# Fitting a minibinder to YdeE

A phenylalanine sits on a helix of YdeE, a putative transcriptional regulator from Salirhabdus euzebyi, in a site that mixes aromatic and charged side chains. A 93-residue minibinder is designed against this site. All complexes here are computer models, and all outcomes are predictions drawn from them, not measurements.

Target sequence: MNPVFKKIEEKKLVGYRVICDGDEYAQEIPKAVQTLTNRVDDIKNIIYPVKQLGVFKSGETSEKDDGYWVAFEVSEYTDVPVDMVTLTVEKQQYAVYDYSGPARNIFIEYEKIHKSIEQSGYIRVRNKWTLEIYSTWGDPDQINVQLCDPIKGKINKKAEVN

Starting binder: SRRERILKFLLKILKRFGKDFDDIEDLEDFIEDLFEKNGDAEKFREALENGSNSEAARIMAVVITAVTGVEISAQFLSAMYKMLERLEDEDDD

This is the structural model for those sequences.
Amino acid sequence: MNPVFKKIEEKKLVGYRVICDGDEYAQEIPKAVQTLTNRVDDIKNIIYPVKQLGVFKSGETSEKDDGYWVAFEVSEYTDVPVDMVTLTVEKQQYAVYDYSGPARNIFIEYEKIHKSIEQSGYIRVRNKWTLEIYSTWGDPDQINVQLCDPIKGKINKKAEVN
Amino acid sequence: SRRERILKFLLKILKRFGKDFDDIEDLEDFIEDLFEKNGDAEKFREALENGSNSEAARIMAVVITAVTGVEISAQFLSAMYKMLERLEDEDDD
Repeated sequence: MNPVFKKIEEKKLVGYRVICDGDEYAQEIPKAVQTLTNRVDDIKNIIYPVKQLGVFKSGETSEKDDGYWVAFEVSEYTDVPVDMVTLTVEKQQYAVYDYSGPARNIFIEYEKIHKSIEQSGYIRVRNKWTLEIYSTWGDPDQINVQLCDPIKGKINKKAEVN
Repeated sequence: SRRERILKFLLKILKRFGKDFDDIEDLEDFIEDLFEKNGDAEKFREALENGSNSEAARIMAVVITAVTGVEISAQFLSAMYKMLERLEDEDDD
């Protein structure tokens, strides 16, 4: 059911960091996703079934954390290609939202997640990693993705008793 | 204004695809002409002025596809979402 509030364990990721001017992302992210997808056989220890992750911080962040990462999850880092990078996403609590349908609706889905987080008494943590975990990413008319928004705390523990 | 912020951002994106408008008024006129052919001009104008960020982003995606013919990936749409949230945080107009 959507959303589910849960902890996601540490993820080790191998792929590309896309960082450019905001309007350049329109061209650079699709190129990076295509390159990553074509090179799946170059990445050792991929966790199956293969899922393509998008990773970013939605708030202001340090220069080293800025950008949009496209990656596959691995069980351990072994012989990472010299032109790829790693990102280890720490264990974190998330609102997890499953979406299936056209890519163009993703903004509507984020607004639903944000409302649900607020209504459930959680707070978005915009300086932690947001995860987009695609099980289907090649057809923009039919994607399957888990949108994972980082959260913390509840406003009032007594409200949980109900 | 919200309309102006959205149009300024859209203008930059379209320029990257080789579609250069002089200013946001020229872009808005083009969009209105585009949507009038489809009978949707009032619906899109209302969404730009009074709609949510998700409605604004949907309009931007429709305009980009219509103007450029380029299919927009989910990953780019997510980056646009990130940038729209940052624009709201940094709006000094």

Each trial mutates the binder and is compared with the current lead, the best design so far, which at first is the starting binder.

## Trial 1: Tyr81Arg

Q: What happens when Tyr81, in binder helix 5, becomes arginine?

A: Predicted binding is reduced. Tyr81 rests against the target's Phe107, Tyr110 and His114, whereas the mutant cannot be placed reliably. A flexible, charged chain is probably a poor substitute for a ring among these aromatic neighbours.

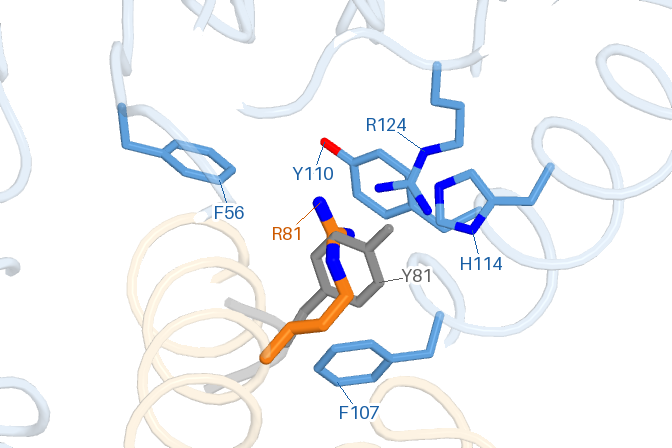
Tyr81Arg near target Phe107, Tyr110 and His114, with the old side chain gray, the new one orange and target residues blue. Here and below, any dashes link polar atoms that lie close in one sampled model; the discussion ignores those that don't recur across predictions.

## Trial 2: Ala79Ser

Q: How does serine fare in place of Ala79, also in helix 5?

A: It gives a poorer predicted binder. Ala79 touches the target's Tyr25, and with serine the model finds no dependable arrangement. The contacts do not explain why so small a change matters.

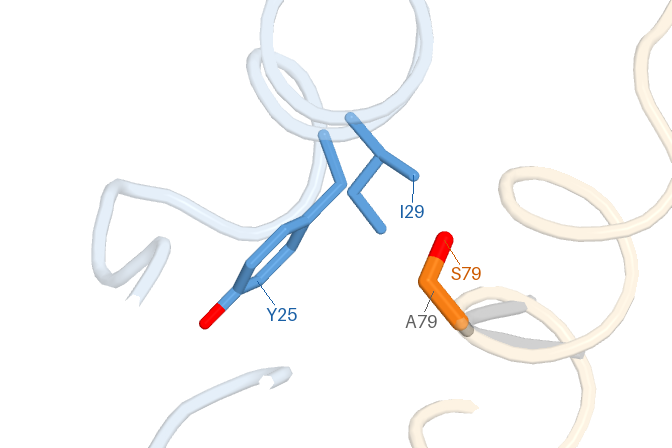
Ala79Ser beside target Tyr25 and Ile29.

## Trial 3: Glu71Val and Gln75Pro

Q: What follows from Glu71Val in a loop together with Gln75Pro in helix 5?

A: The modelled interface deteriorates, and the binder's placement becomes uncertain. In the current lead, Glu71 touches target Pro140, while Gln75 lies against Val33, Tyr68 and Tyr134 and hydrogen-bonds to Gln52. Proline cannot make that bond and may distort the helix, making it the likelier cause, though it is not tested alone.

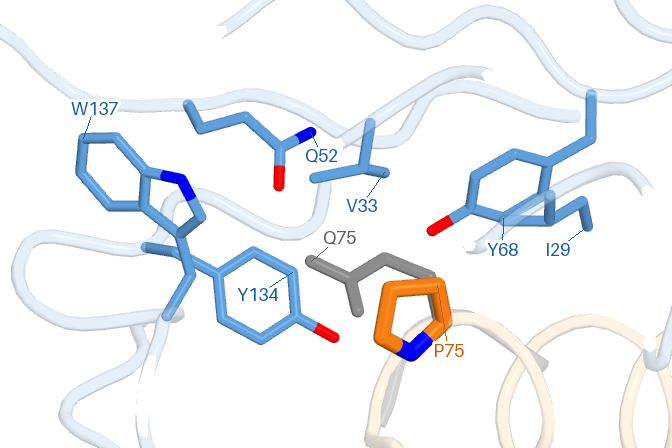
Gln75Pro among target Val33, Gln52, Tyr68 and Tyr134.

## Trial 4: Glu71Ala and Glu85Gln

Q: What does removing negative charge through Glu71Ala and Glu85Gln do?

A: Predicted binding is reduced, with no trustworthy model of the complex. Alanine shortens the side chain beside target Pro140. Glutamine keeps the shape of Glu85, in helix 5, but lacks the charge for its salt bridges to target Arg124 and Arg126. Either change could contribute.

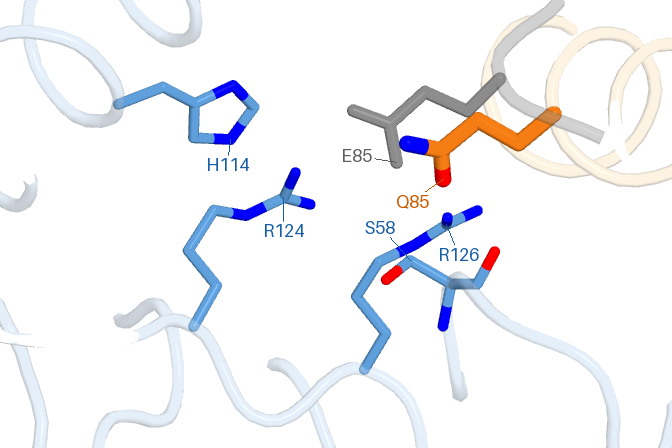
Glu85Gln near target Arg124 and Arg126.

## Trial 5: Arg58Met and Ala79Asn

Q: How does the binder respond to Arg58Met in helix 4 with Ala79Asn in helix 5?

A: It becomes a far better predicted binder. Arg58 only grazes target Asn105, Phe107 and Ile108, whereas methionine settles against Phe107 and Ile108, a natural match for a nonpolar chain. Asn79 keeps the Tyr25 contact and also reaches Ile29.

Elsewhere, binder Lys82 gains contact with target Ser58 but loses its salt bridge to Asp66, and binder Arg86 gains a hydrogen bond to the Ser58 backbone. The credit cannot be divided between the mutations, and both enter the current lead.

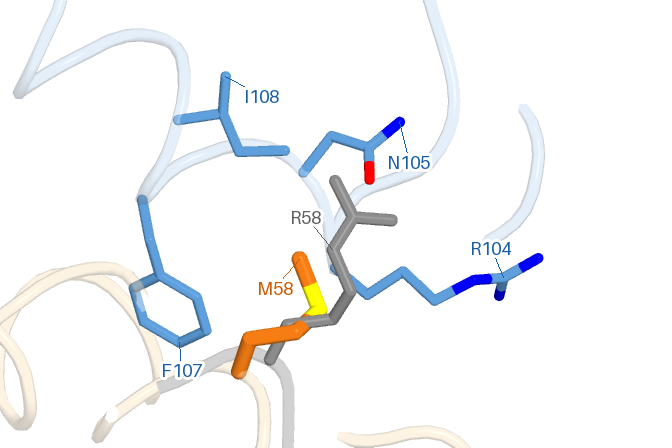
Arg58Met beside target Asn105, Phe107 and Ile108.

## Trial 6: Met58Tyr

Q: What if the binder's Met58 becomes tyrosine?

A: Predicted binding is essentially unchanged. The ring merely brushes target Phe107 and gives up Ile108, so methionine's close fit appears dispensable. The current lead keeps Met58.

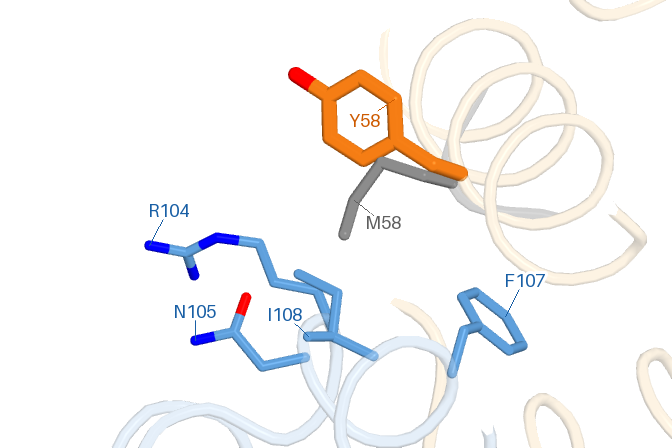
Met58Tyr near target Phe107 and Ile108.

## Trial 7: Met80Asp and Arg86Lys

Q: What comes of pairing Met80Asp with Arg86Lys in helix 5?

A: The modelled interface deteriorates sharply, leaving no reliable binding geometry. Met80 lies against target Phe107, where a carboxylate would probably be costly to bury. Arg86 forms a salt bridge with target Asp66 and hydrogen-bonds to the backbone of Lys57, Ser58 and Gly59. Lysine keeps the charge but lacks arginine's broad hydrogen-bonding group, so both mutations are suspects.

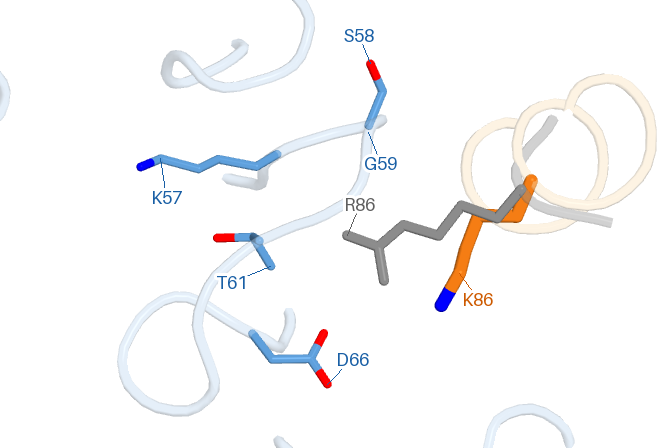
Arg86Lys beside target Lys57, Ser58, Gly59 and Asp66.

## Trial 8: Ser54Ala and Met83Gln

Q: What is the effect of Ser54Ala in helix 4 plus Met83Gln in helix 5?

A: Predicted binding is improved. Ala54 gives up serine's hydrogen bond to target Glu111 but still nestles against Phe107 and Glu111. Gln83 loses methionine's contact with Tyr25, stays against Gly22 and adds a hydrogen bond to its backbone. Binder Ala74 also gains contact with target Ile143.

Alanine's preference for helices and the new backbone bond could each help. Both mutations are carried forward.

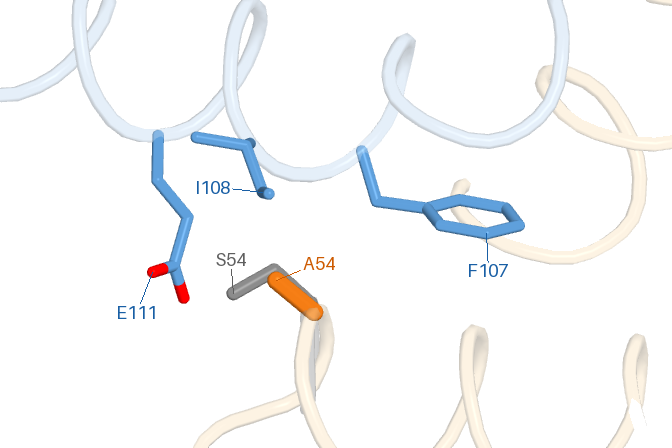
Ser54Ala beside target Phe107 and Glu111.

## Trial 9: Ala54Met and Gln83Ile

Q: How do Ala54Met and Gln83Ile fare at those same positions?

A: They make a much poorer predicted binder, whose position on the target is unresolved. Methionine may be too large for alanine's place against target Phe107 and Glu111, and isoleucine's side chain cannot hydrogen-bond to Gly22. Their effects are not separated.

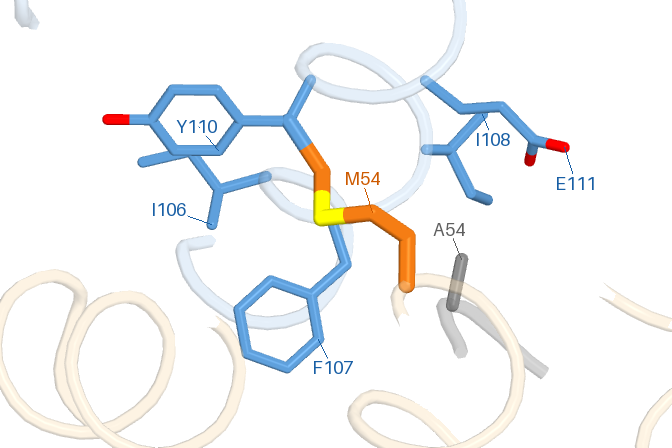
Ala54Met near target Phe107 and Glu111.

## Trial 10: Lys12Leu and Asp89Ser

Q: What results from Lys12Leu in helix 1 and Asp89Ser in helix 5?

A: Predicted binding is reduced. Leu12 touches target Asp23 just as lysine does, but offers that acid no opposite charge. Ser89 loses the salt bridge to target Arg126 and hardly reaches it. Poorer charge matching at either end could be responsible.

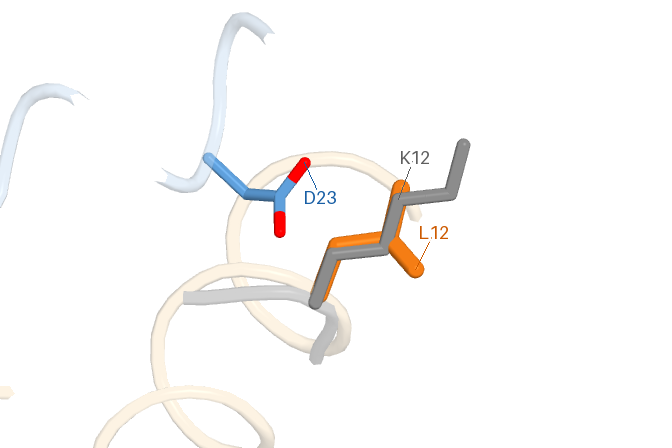
Lys12Leu beside target Asp23.

## Trial 11: Ala74Gly and Asn79Asp

Q: What do Ala74Gly and Asn79Asp do together in helix 5?

A: The modelled interface deteriorates greatly. Ala74 fits against target Tyr134 and Ile143, while glycine only skims Ala103, Ile106 and Tyr134 and may loosen the helix. Asp79 keeps asparagine's contacts with Tyr25 and Ile29 but brings a charge to that largely nonpolar patch.

Binder Glu90 also comes near target Glu60, a like charge. New hydrogen bonds, from binder Gln75 to Tyr134 through the backbone and from binder Tyr81 to His114, do not rescue the pair.

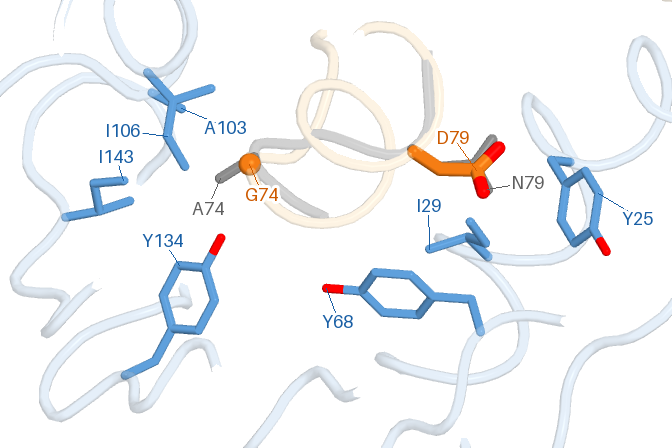
Asn79Asp and Ala74Gly with target Tyr25, Ile29, Tyr134 and Ile143.

## Trial 12: Phe9Met and Ala74Arg

Q: Where does Phe9Met in helix 1 with Ala74Arg in helix 5 leave the design?

A: Predicted binding is greatly reduced, and no convincing complex emerges. Phe9 has only glancing contact with target Gly22 and Asp23. Arginine plausibly overfills alanine's spot against Tyr134 and Ile143, though losing Phe9 could also disturb the binder's own fold.

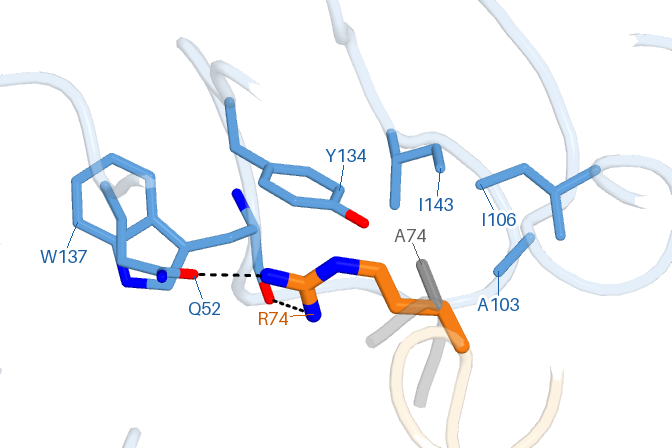
Ala74Arg among target Ala103, Ile106, Tyr134 and Ile143.

## Trial 13: Glu71Thr

Q: What happens when the loop residue Glu71 becomes threonine?

A: Predicted binding stays about the same. Threonine touches target Pro140 as glutamate does, so the charge seems unnecessary. This points toward the partner mutations in trials 3 and 4, without clearing valine or alanine here. Glu71 stays.

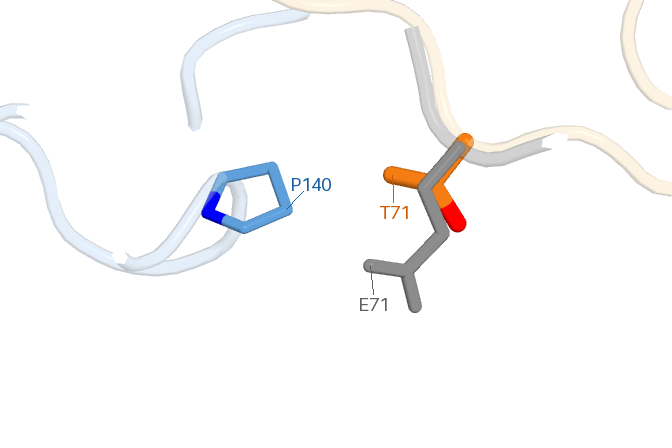
Glu71Thr beside target Pro140.

## Trial 14: Ser52Thr

Q: How does Ser52Thr, in another binder loop, compare?

A: The modelled interface is neither better nor poorer. Serine hydrogen-bonds to target Glu111 and threonine makes only faint contact, suggesting that the bond adds little. The current lead retains Ser52.

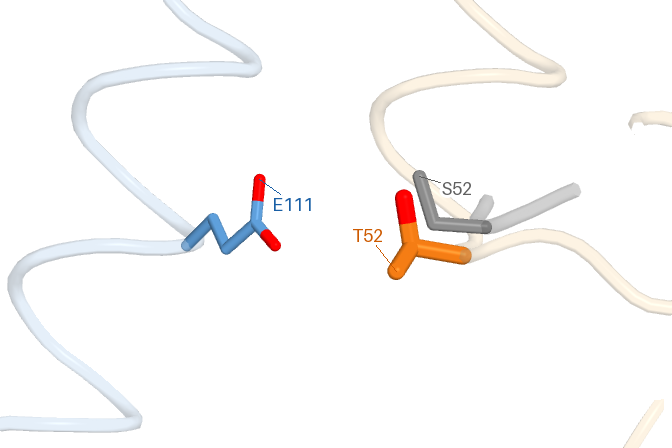
Ser52Thr near target Glu111.

## Trial 15: Ala61His

Q: What does histidine do in place of Ala61 in helix 4?

A: The modelled interface improves. Alanine scarcely reaches target Phe107, while histidine lies against both Phe107 and Arg104, probably filling unused space with its ring.

Binder Tyr81 gains a hydrogen bond to target His114, although Lys82 loses its bond to the target's Gly67 backbone and Glu85 its salt bridge to Arg126. His61 joins the current lead.

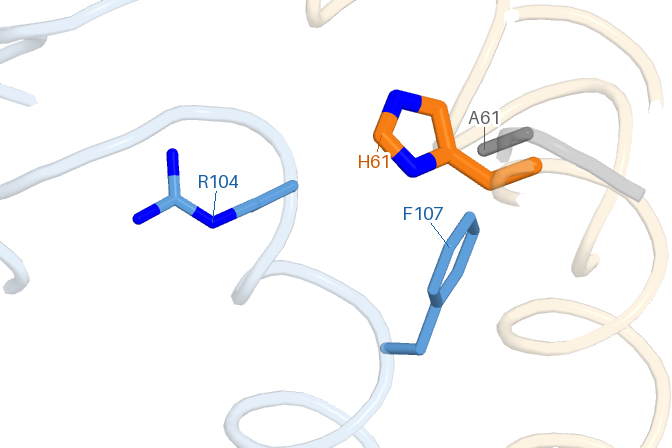
Ala61His beside target Arg104 and Phe107.

## Trial 16: Asp29Lys and Met60Val

Q: What is the outcome of Asp29Lys in helix 2 with Met60Val in helix 4?

A: The design is a far poorer predicted binder. Neither position has lasting contact with the target, before or after, and binder Lys82 and Glu85 even regain their bonds to target Gly67 and Arg126. The contacts do not explain the loss, which might arise within the binder's fold.

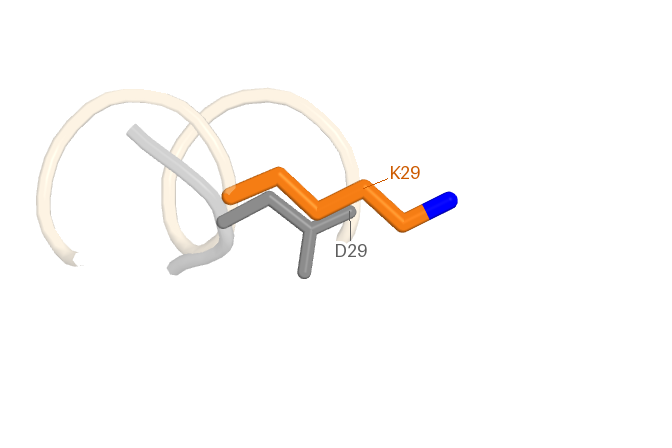
Asp29Lys, with no target residue close enough to be drawn.

## Trial 17: Lys82Arg

Q: How does exchanging Lys82 for arginine in helix 5 turn out?

A: Predicted binding is reduced. Lysine lies against target Phe56 and Ser58. Arginine keeps Phe56 and adds a salt bridge to Asp66 and hydrogen bonds to the backbone of Lys57 and Gly67. However, it leaves Ser58, and binder Arg86 loses its bond to that residue's backbone. The arginines may compete for this loop, so Lys82 stays.

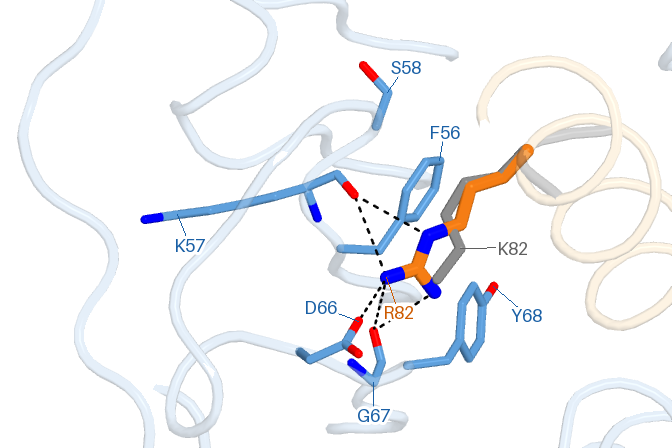
Lys82Arg among target Phe56, Lys57, Ser58, Asp66 and Gly67.

## What YdeE wants from a binder

The best design comes from trial 15 and carries Ser54Ala, Arg58Met, Ala61His, Ala79Asn and Met83Gln. It is a far better predicted binder than the start, with a confidently modelled interface.

Final binder: SRRERILKFLLKILKRFGKDFDDIEDLEDFIEDLFEKNGDAEKFREALENGSNAEAAMIMHVVITAVTGVEISAQFLSNMYKQLERLEDEDDD

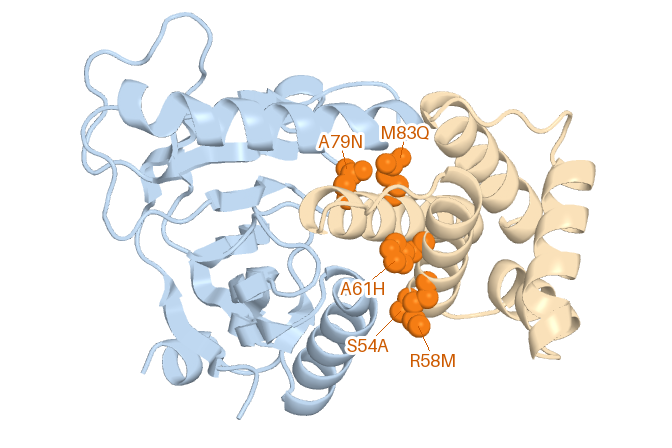
The whole final complex, with the target pale blue, the binder pale orange and side chains that differ from the start as orange spheres.

The predictions favor surrounding target Phe107 with binder Ala54, Ala57, Met58, His61, Leu77, Met80 and Tyr81. Rings suit positions 61 and 81, position 54 seems to need a small side chain, and position 58 accepts methionine or tyrosine.

Along binder helix 5, the favored design has alanine at 74, asparagine at 79 and glutamine at 75 and 83, the amides of the glutamines suiting target Gln52 and the Gly22 backbone. Several of these preferences rest on paired mutations. Lys82 and Arg86 hold the target loop around Ser58, while acidic Glu85 and Asp89 meet Arg124 and Arg126. In helix 1, basic Lys12 and Arg16 face the acidic patch at target Asp23 and Glu24.

The models argue against arginine at 81 or 82 and serine at 79. Less directly, they discourage acids at 79 or 80, bulk at 54 or 74, proline or glycine in helix 5, and removing matched charges. Positions 52 and 71 tolerate threonine, but a position away from the target is not automatically safe to change, and extra polar contacts do not guarantee better predicted binding.